Mutations at the interface of a minibinder and a bacterial DUF4259 domain-containing protein

The site on this bacterial DUF4259 domain-containing protein mixes two kinds of chemistry. Its helices present leucine, isoleucine, valine and tyrosine side chains among arginines and glutamates, so a partner must cover nonpolar surface while accommodating charges that are costly to remove from water.

Target sequence: MSVYLSIAPPDGFTRWEDADWDRWLREHPWEVAERVCSRGDWAIFLYQLRQHADRGRKLIEPLLEQLVNERPLSTEQAADLKTALVAARDELAKKPASLLEDTARASHFASPDDVQSMIAGTRSRVGREPTIAEVWSQVLDQVDKVLENAAKERRGVYFGNV

Starting binder, 77 residues: MSKKSRKGRKKFLKRARKLLEKVKKSNDPEEKREYAQKVVDLAYEIYEETGDKNLYERMALIAFLFGLPPENKIEDL

A model of the two together, with the target as the first chain:
């Protein structure tokens, strides 16, 4: 199952159940949802984000808010999320990916072998020892893409299947 | 999902919202952890009441991650 991130309907929408989201996606399939990653990779990403970036909590709190409030994140929340994403990415860019191996053993979210494979693949791609931000660059890029588009459109966002 | 299950789910989500507001207001990491754990416990109650395993897993994961203490910042310097 994949995690998706989408631009939300215009402001003024105060509650959005799953059925409303499903209907909206059917009506706007080409404009709105970007696949971020698998749900498994998403859990690993959030855990590692929380462990290695002080701003990680600011990225995670809105996901819980969305789930319990059953509505998209507002325009203001999306803008705050963009700011937090940039700050977290800067933090992760300063840390060697080797730190990820230690946290993989401490969690239920990934095997150390899977994390080592991600690091090795990233090393091959960048041609040197990677940072944490580089290991997760595809996820960070996809989230940033949608947050940037939402800011341009003055819209909120919704995380599907998180 | 039955009408009864939807009613139960909404009831527990209202409680989760209130706990989340307390988590947001707290400046104490231990209080944030305690409230976040209560959200995890509520997610389990929603699962027992409604059978909605998917919502339980999402809420439990995200609340658990939110409530973790900061990583050792001194090691990063």
């Amino acid at each position: 199952m994949s995690v998706y991130l989408s631009i939300a309907p215009p402001d003024g929408f105060t509650r959005w159940e799953d059925a409303d989201w499903d209907r909206w996606l059917r009506e706007h399939p080409w404009e709105v949802a970007e696949r971020v990653c698998s749900r498994g990779d998403w859990a690993i990403f959030l855990y590692q984000l929380r462990q290695h970036a002080d701003r990680g909590r600011k990225l995670i709190e809105p996901l819980l808010e969305q789930l319990v409030n059953e509505r998209p994140l507002s325009t203001e929340q999306a803008a705050d999320l963009k700011t937090a994403l940039v700050a977290a990415r800067d933090e992760l860019a300063k840390k060697p990916a080797s730190l990820l191996e230690d946290t993989a053993r401490a969690s239920h979210f990934a095997s150390p072998d899977d994390v080592q494979s991600m690091i090795a693949g990233t090393r091959s791609r960048v041609g040197r020892e990677p940072t944490i931000a580089e290991v997760w660059s595809q996820v960070l890029d996809q989230v940033d893409k949608v947050l940037e588009n939402a800011a341009k459109e003055r819209r909120g966002v919704y995380f599907g299947n998180v | 999902m039955s009408k009864k299950s939807r009613k139960g789910r909404k009831k527990f989500l209202k409680r989760a919202r209130k706990l989340l507001e307390k988590v947001k207001k707290s400046n104490d990491p231990e209080e944030k952890r305690e409230y976040a754990q209560k959200v995890v416990d509520l997610a389990y109650e929603i699962y027992e009441e409604t059978g909605d395993k998917n919502l339980y897993e999402r809420m439990a994961l995200i609340a658990f991650l939110f409530g973790l203490p900061p990583e050792n910042k001194i090691e990063d310097l």

All structures and binding outcomes here are computed predictions, with no affinity measurements behind them. Each mutant is made from, and compared with, the best design so far, called the template. Target residues are labelled as such, and all others belong to the binder.

(1) With L68->V and E71->I, the modelled complex seems far more loosely bound. L68, in helix 3, lies against target Y47 and R50, while the loop residue E71 only grazes target Q51. The shorter valine may fail to reach that surface, but the mutant cannot be placed reliably and neither mutation is isolated.

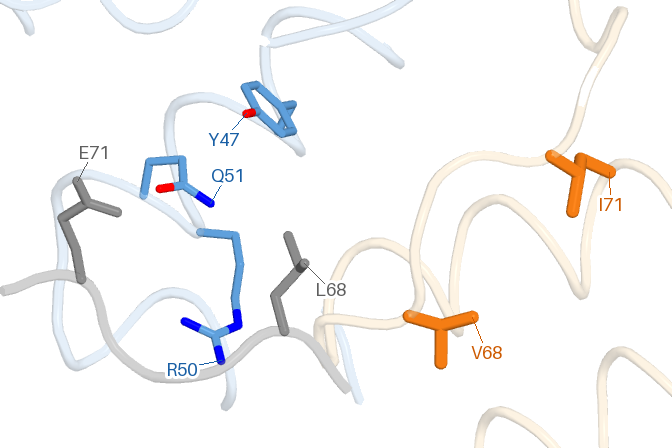
L68->V and E71->I overlaid on the template pose, with old side chains gray, new ones orange and target Y47, R50 and Q51 blue. In every panel, a dashed line is a polar contact in that particular model; some don't hold up in repeat predictions, and the text doesn't count them.

(2) If P69->V is made, the binder is predicted to bind far worse. P69 has a backbone hydrogen bond to target R50, and the mutant has no dependable binding geometry. Proline's rigidity may support this particular pose.

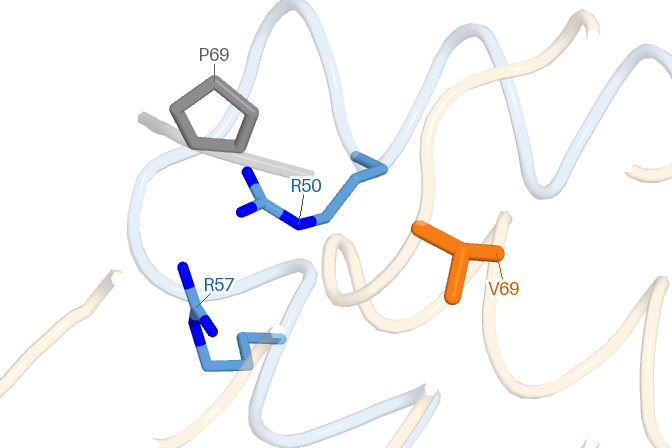
P69->V overlaid on the template pose, near target R50 and R57.

(3) Modelling suggests that, upon E71->Q, the binder loses much of its affinity. The mutation removes a charge while preserving size, yet leaves the binder's placement uncertain. The marginal contact of E71 with target Q51 does not explain this.

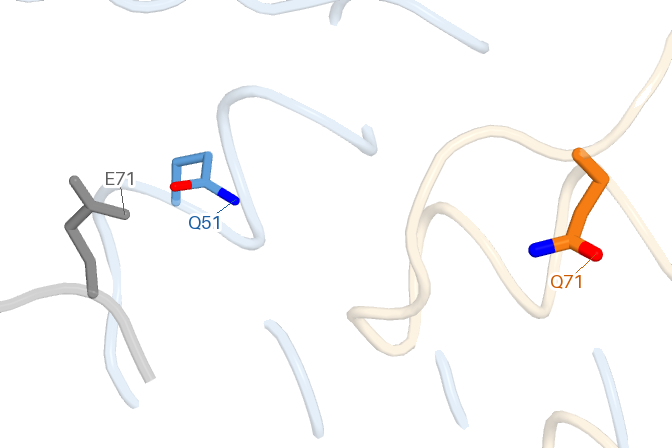
E71->Q overlaid on the template pose, beside target Q51.

(4) With R9->W and K38->E, the predicted complex seems far more tightly bound. R9, in helix 1, gives up a salt bridge to target E70, and W9 finds no lasting partner. Position 38, in helix 2, has none before or after. The binder shifts, bringing R17 against target R15, L20 against target V68 and R58 into a salt bridge with target D18, while R58 and I62 lose some packing. The gain may come from this repositioning and cannot be assigned to either mutation. Both enter the template.

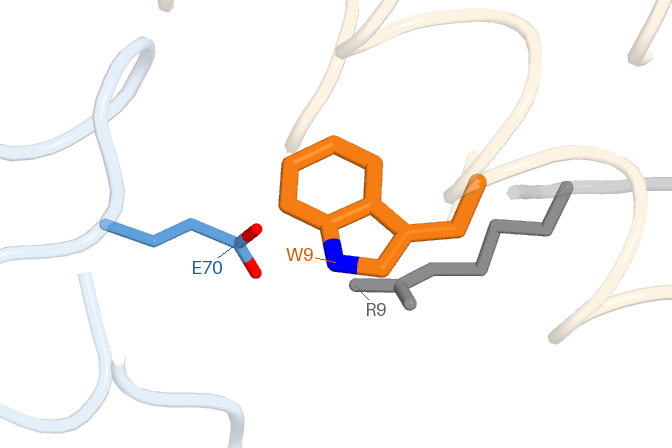
R9->W near target E70, with the previous binder overlaid on the new pose.

(5) If K73->R is made, the binder is expected to bind about equally well. The loop lysine rests on target H108, whereas arginine makes no persistent contact, which suggests that this packing matters little. The template keeps K73.

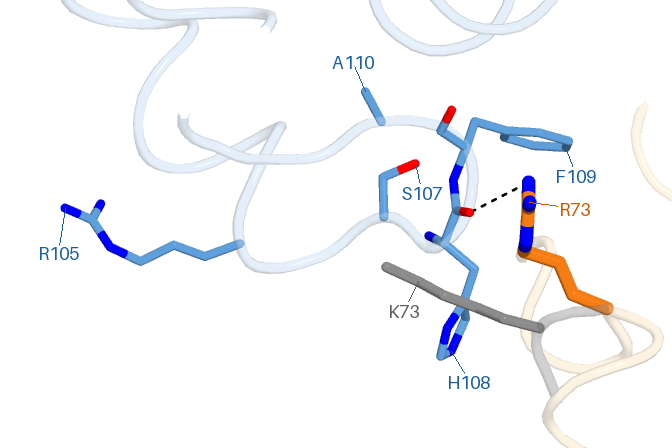
K73->R with target R105, H108 and F109.

(6) Modelling suggests that, upon P69->V, the binder now gains affinity. P69 merely brushes target R50 in this template, and V69 lightly touches the nonpolar target residues I60 and L64. The pose shifts again: W9 hydrogen-bonds to target E70, L13 meets target V68 and L61 meets target V162, although K10 loses a salt bridge to target E17. The contrast with mutant 2 suggests that valine's value depends on the surrounding sequence and pose. V69 is carried forward.

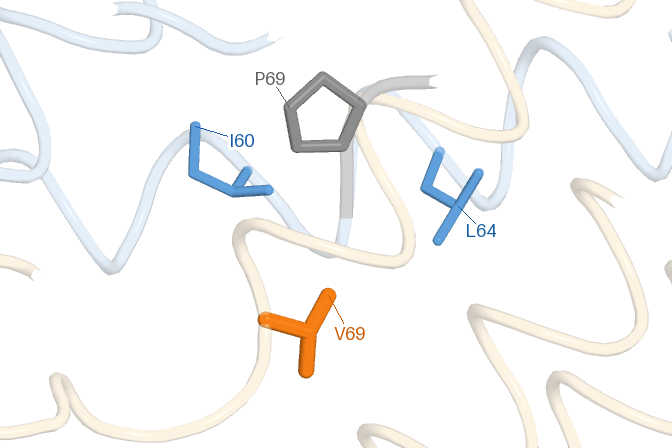
P69->V near target I60 and L64, with the previous binder overlaid on the new pose.

(7) With E71->Q in this template, the computed complex seems more loosely bound. A faint contact with target R50 becomes a backbone hydrogen bond. Losing a negative charge near that arginine may outweigh the new bond, though the contacts do not establish this.

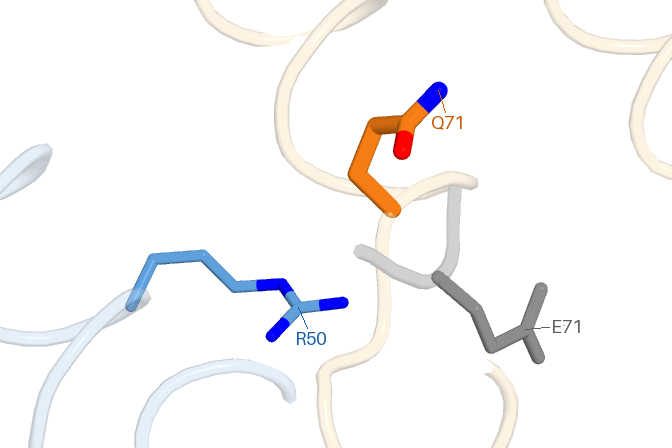
E71->Q beside target R50.

(8) If R58->G and L61->Q are made, the binder is predicted to bind worse. Glycine removes the salt bridge to target D18, and position 61 exchanges packing against target V162 for contact with target L67 and a hydrogen bond to target N161. The lost ion pair, a more flexible helix 3 or the more polar side chain could each contribute.

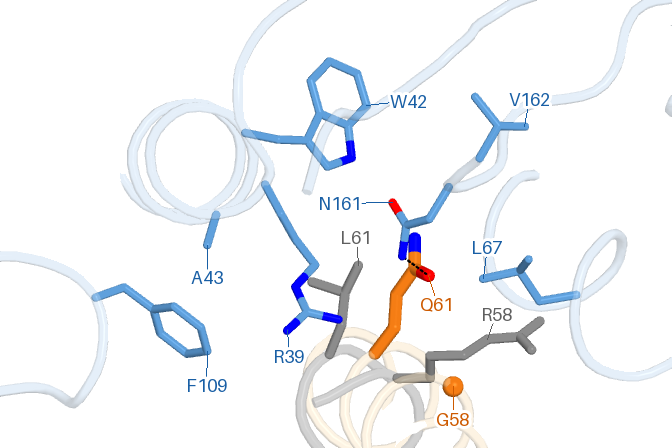
R58->G and L61->Q with target R39, L67, N161 and V162.

(9) Modelling suggests that, upon K32->L, K53->E and E71->Q, the binder gains affinity. Q71 now both lies against target R50 and hydrogen-bonds to it. Neither lysine had a stable contact; L32, in helix 2, just reaches target R57, while E53, in helix 3, remains without a partner. V23 and S26 gain backbone hydrogen bonds to target R57, and R17 loses its salt bridge to target E70. Because E71->Q alone is unfavorable in the same template, one or both lysine replacements appear necessary for the gain. All three mutations enter the template.

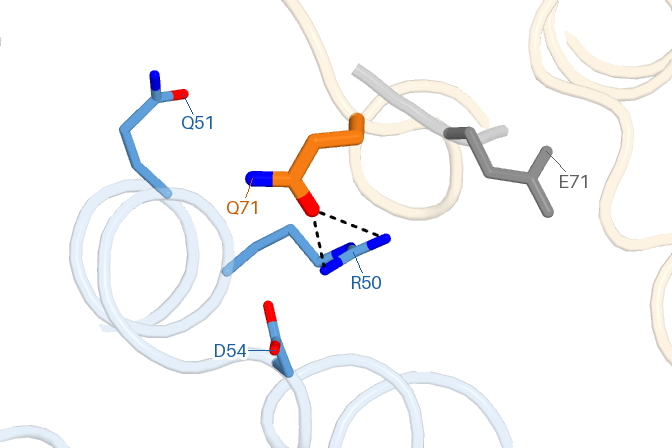
E71->Q with target R50, Q51 and D54.

(10) With F64->I, V69->I and I74->S, the modelled complex seems far more loosely bound. F64, in helix 3, sits against target A43 and F109, which isoleucine scarcely reaches. I69 adds packing with target I60 and E61, while S74 loses a slight loop contact with target Q51. Poorer filling at position 64 is a plausible cause, but it is not isolated.

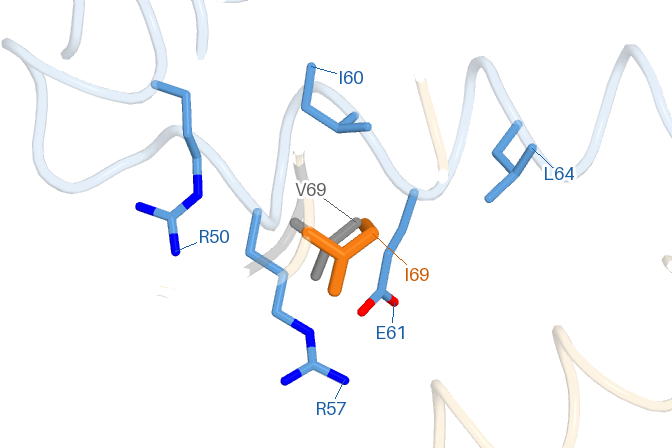
V69->I with target R50, R57, I60 and E61.

(11) If F64->W and I74->V are made, the binder is expected to bind far worse. Tryptophan keeps target F109 but leaves target A43 for target Y47 and S107, and V74 loses the light touch on target Q51. The binder moves, breaking the hydrogen bonds from W9 to target E70 and from V23 to target R57. The larger ring may not fit the template's pose.

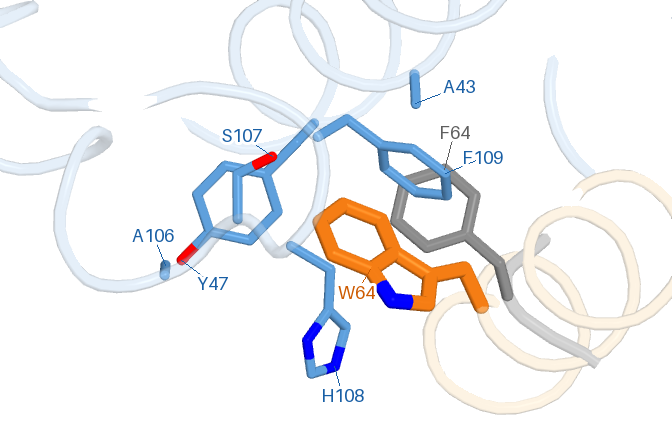
F64->W with target A43, Y47, S107 and F109.

(12) Modelling suggests that, upon F64->M and P70->V, the binder roughly retains its affinity. Methionine preserves packing with target A43 and F109 and adds target Y47, while position 70 loses only a marginal contact with target R50. The pose shifts and the same two hydrogen bonds break as in mutant 11, so their loss alone seems insufficient to explain that result. A flexible nonpolar chain can apparently stand in for the ring. The template is unchanged.

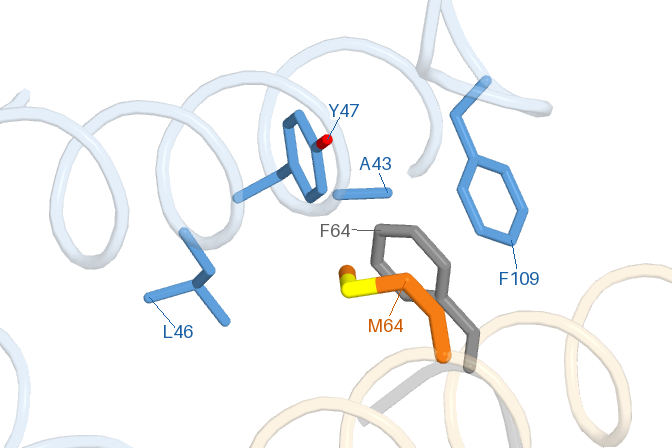
F64->M with target A43, L46, Y47 and F109.

(13) With F66->S, V69->W and L77->Y, the predicted complex seems far more loosely bound. In the template, these positions cover target L64, R57 and A106, respectively, but the mutant cannot be positioned with confidence. Serine removes nonpolar surface and the two new rings add bulk, and any of these changes could be responsible.

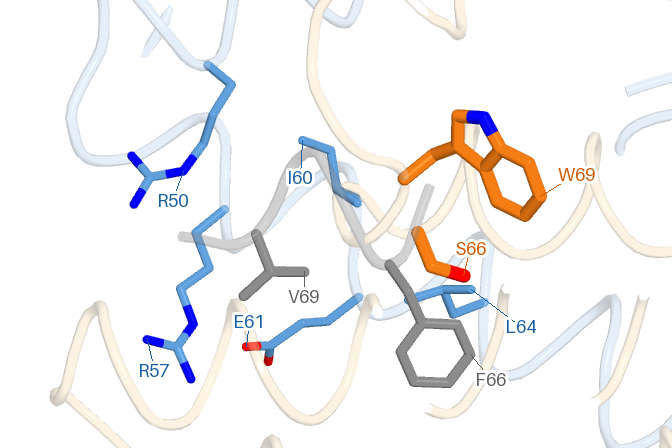
F66->S and V69->W overlaid on the template pose, near target R50, R57 and L64.

(14) If L77->F is made, the binder is predicted to bind far worse. The terminal leucine rests against target A106, whereas phenylalanine holds no contact, and N27 also loses its hydrogen bond to target R57. Both side chains are nonpolar, so shape probably matters here.

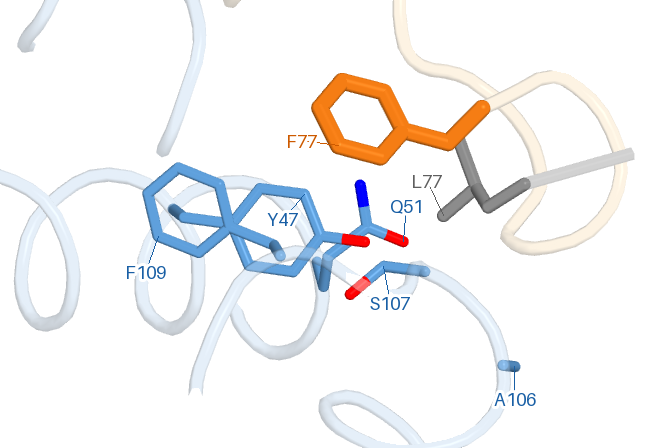
L77->F with target Y47, A106 and F109.

(15) Modelling suggests that, upon F64->T and L68->F, the binder loses affinity. Threonine leaves target A43 and only skims target F109. F68 keeps leucine's packing with target L46, Y47 and I60, but leans on target R50 in place of the backbone hydrogen bond, and the pose shifts. Reduced packing at position 64 would agree with mutant 10, although F68 may also contribute.

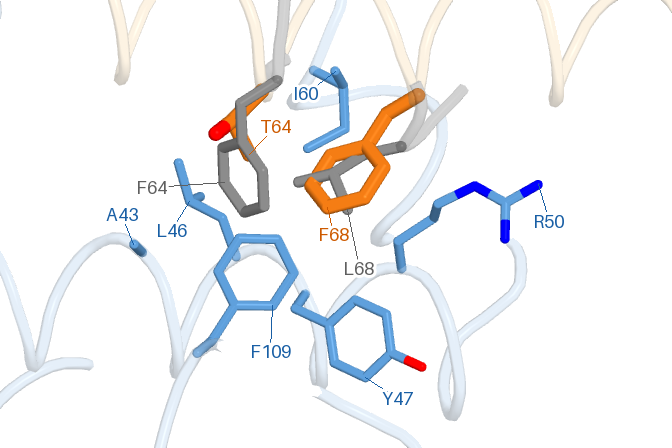
F64->T and L68->F with target A43, Y47, R50, I60 and F109.

(16) With L65->R, the computed complex seems far more loosely bound. L65, in helix 3, lies against target L64, and no reliable pose emerges with arginine. The likely cost is placing a charge on a nonpolar patch.

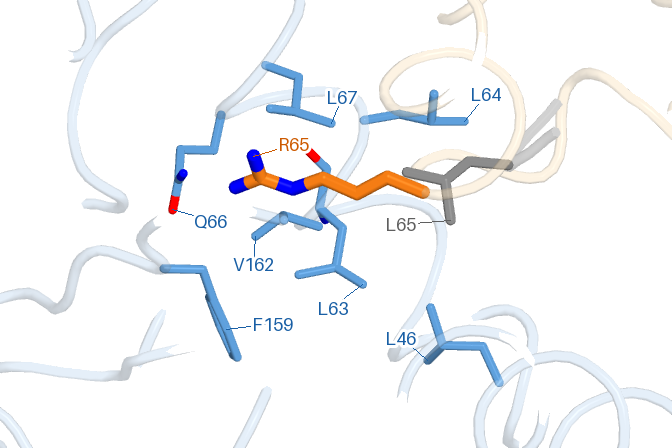
L65->R overlaid on the template pose, near target L63, L64 and L67.

The best design overall is mutant 9, which carries R9->W, K32->L, K38->E, K53->E, P69->V and E71->Q. Its interface is modelled with confidence, and it is predicted to bind far better than the starting binder.

Final sequence: MSKKSRKGWKKFLKRARKLLEKVKKSNDPEELREYAQEVVDLAYEIYEETGDENLYERMALIAFLFGLVPQNKIEDL

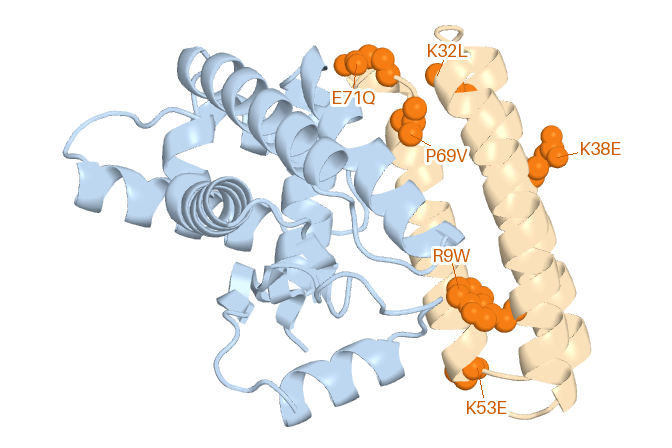
The final complex, with the target pale blue, the binder pale orange and side chains that differ from the start as orange spheres.

The predictions favor a nonpolar face on helix 3: L61 on target V162, I62 on target L67 and V68, L65 and F66 on target L64, and L68 on target L46, Y47 and I60. Position 64 appears to need a side chain that spans target A43 and F109, such as phenylalanine or methionine. Helix 1 extends this surface with L13 and A16 on target V68 and L20 on target L64, while L77 covers target A106.

Around this core, the favored design bonds W9 to target E70, K24 to target E65, Q71 to target R50, and V23, S26 and N27 to target R57. V69 and Q71 are favored only alongside other mutations, some of which make little or no direct contact. The predictions argue against arginine at 65 and phenylalanine at 77. Less certainly, because these mutations occur in combinations, they disfavor β-branched residues or tryptophan at 64, serine at 66, and glycine at 58 paired with glutamine at 61.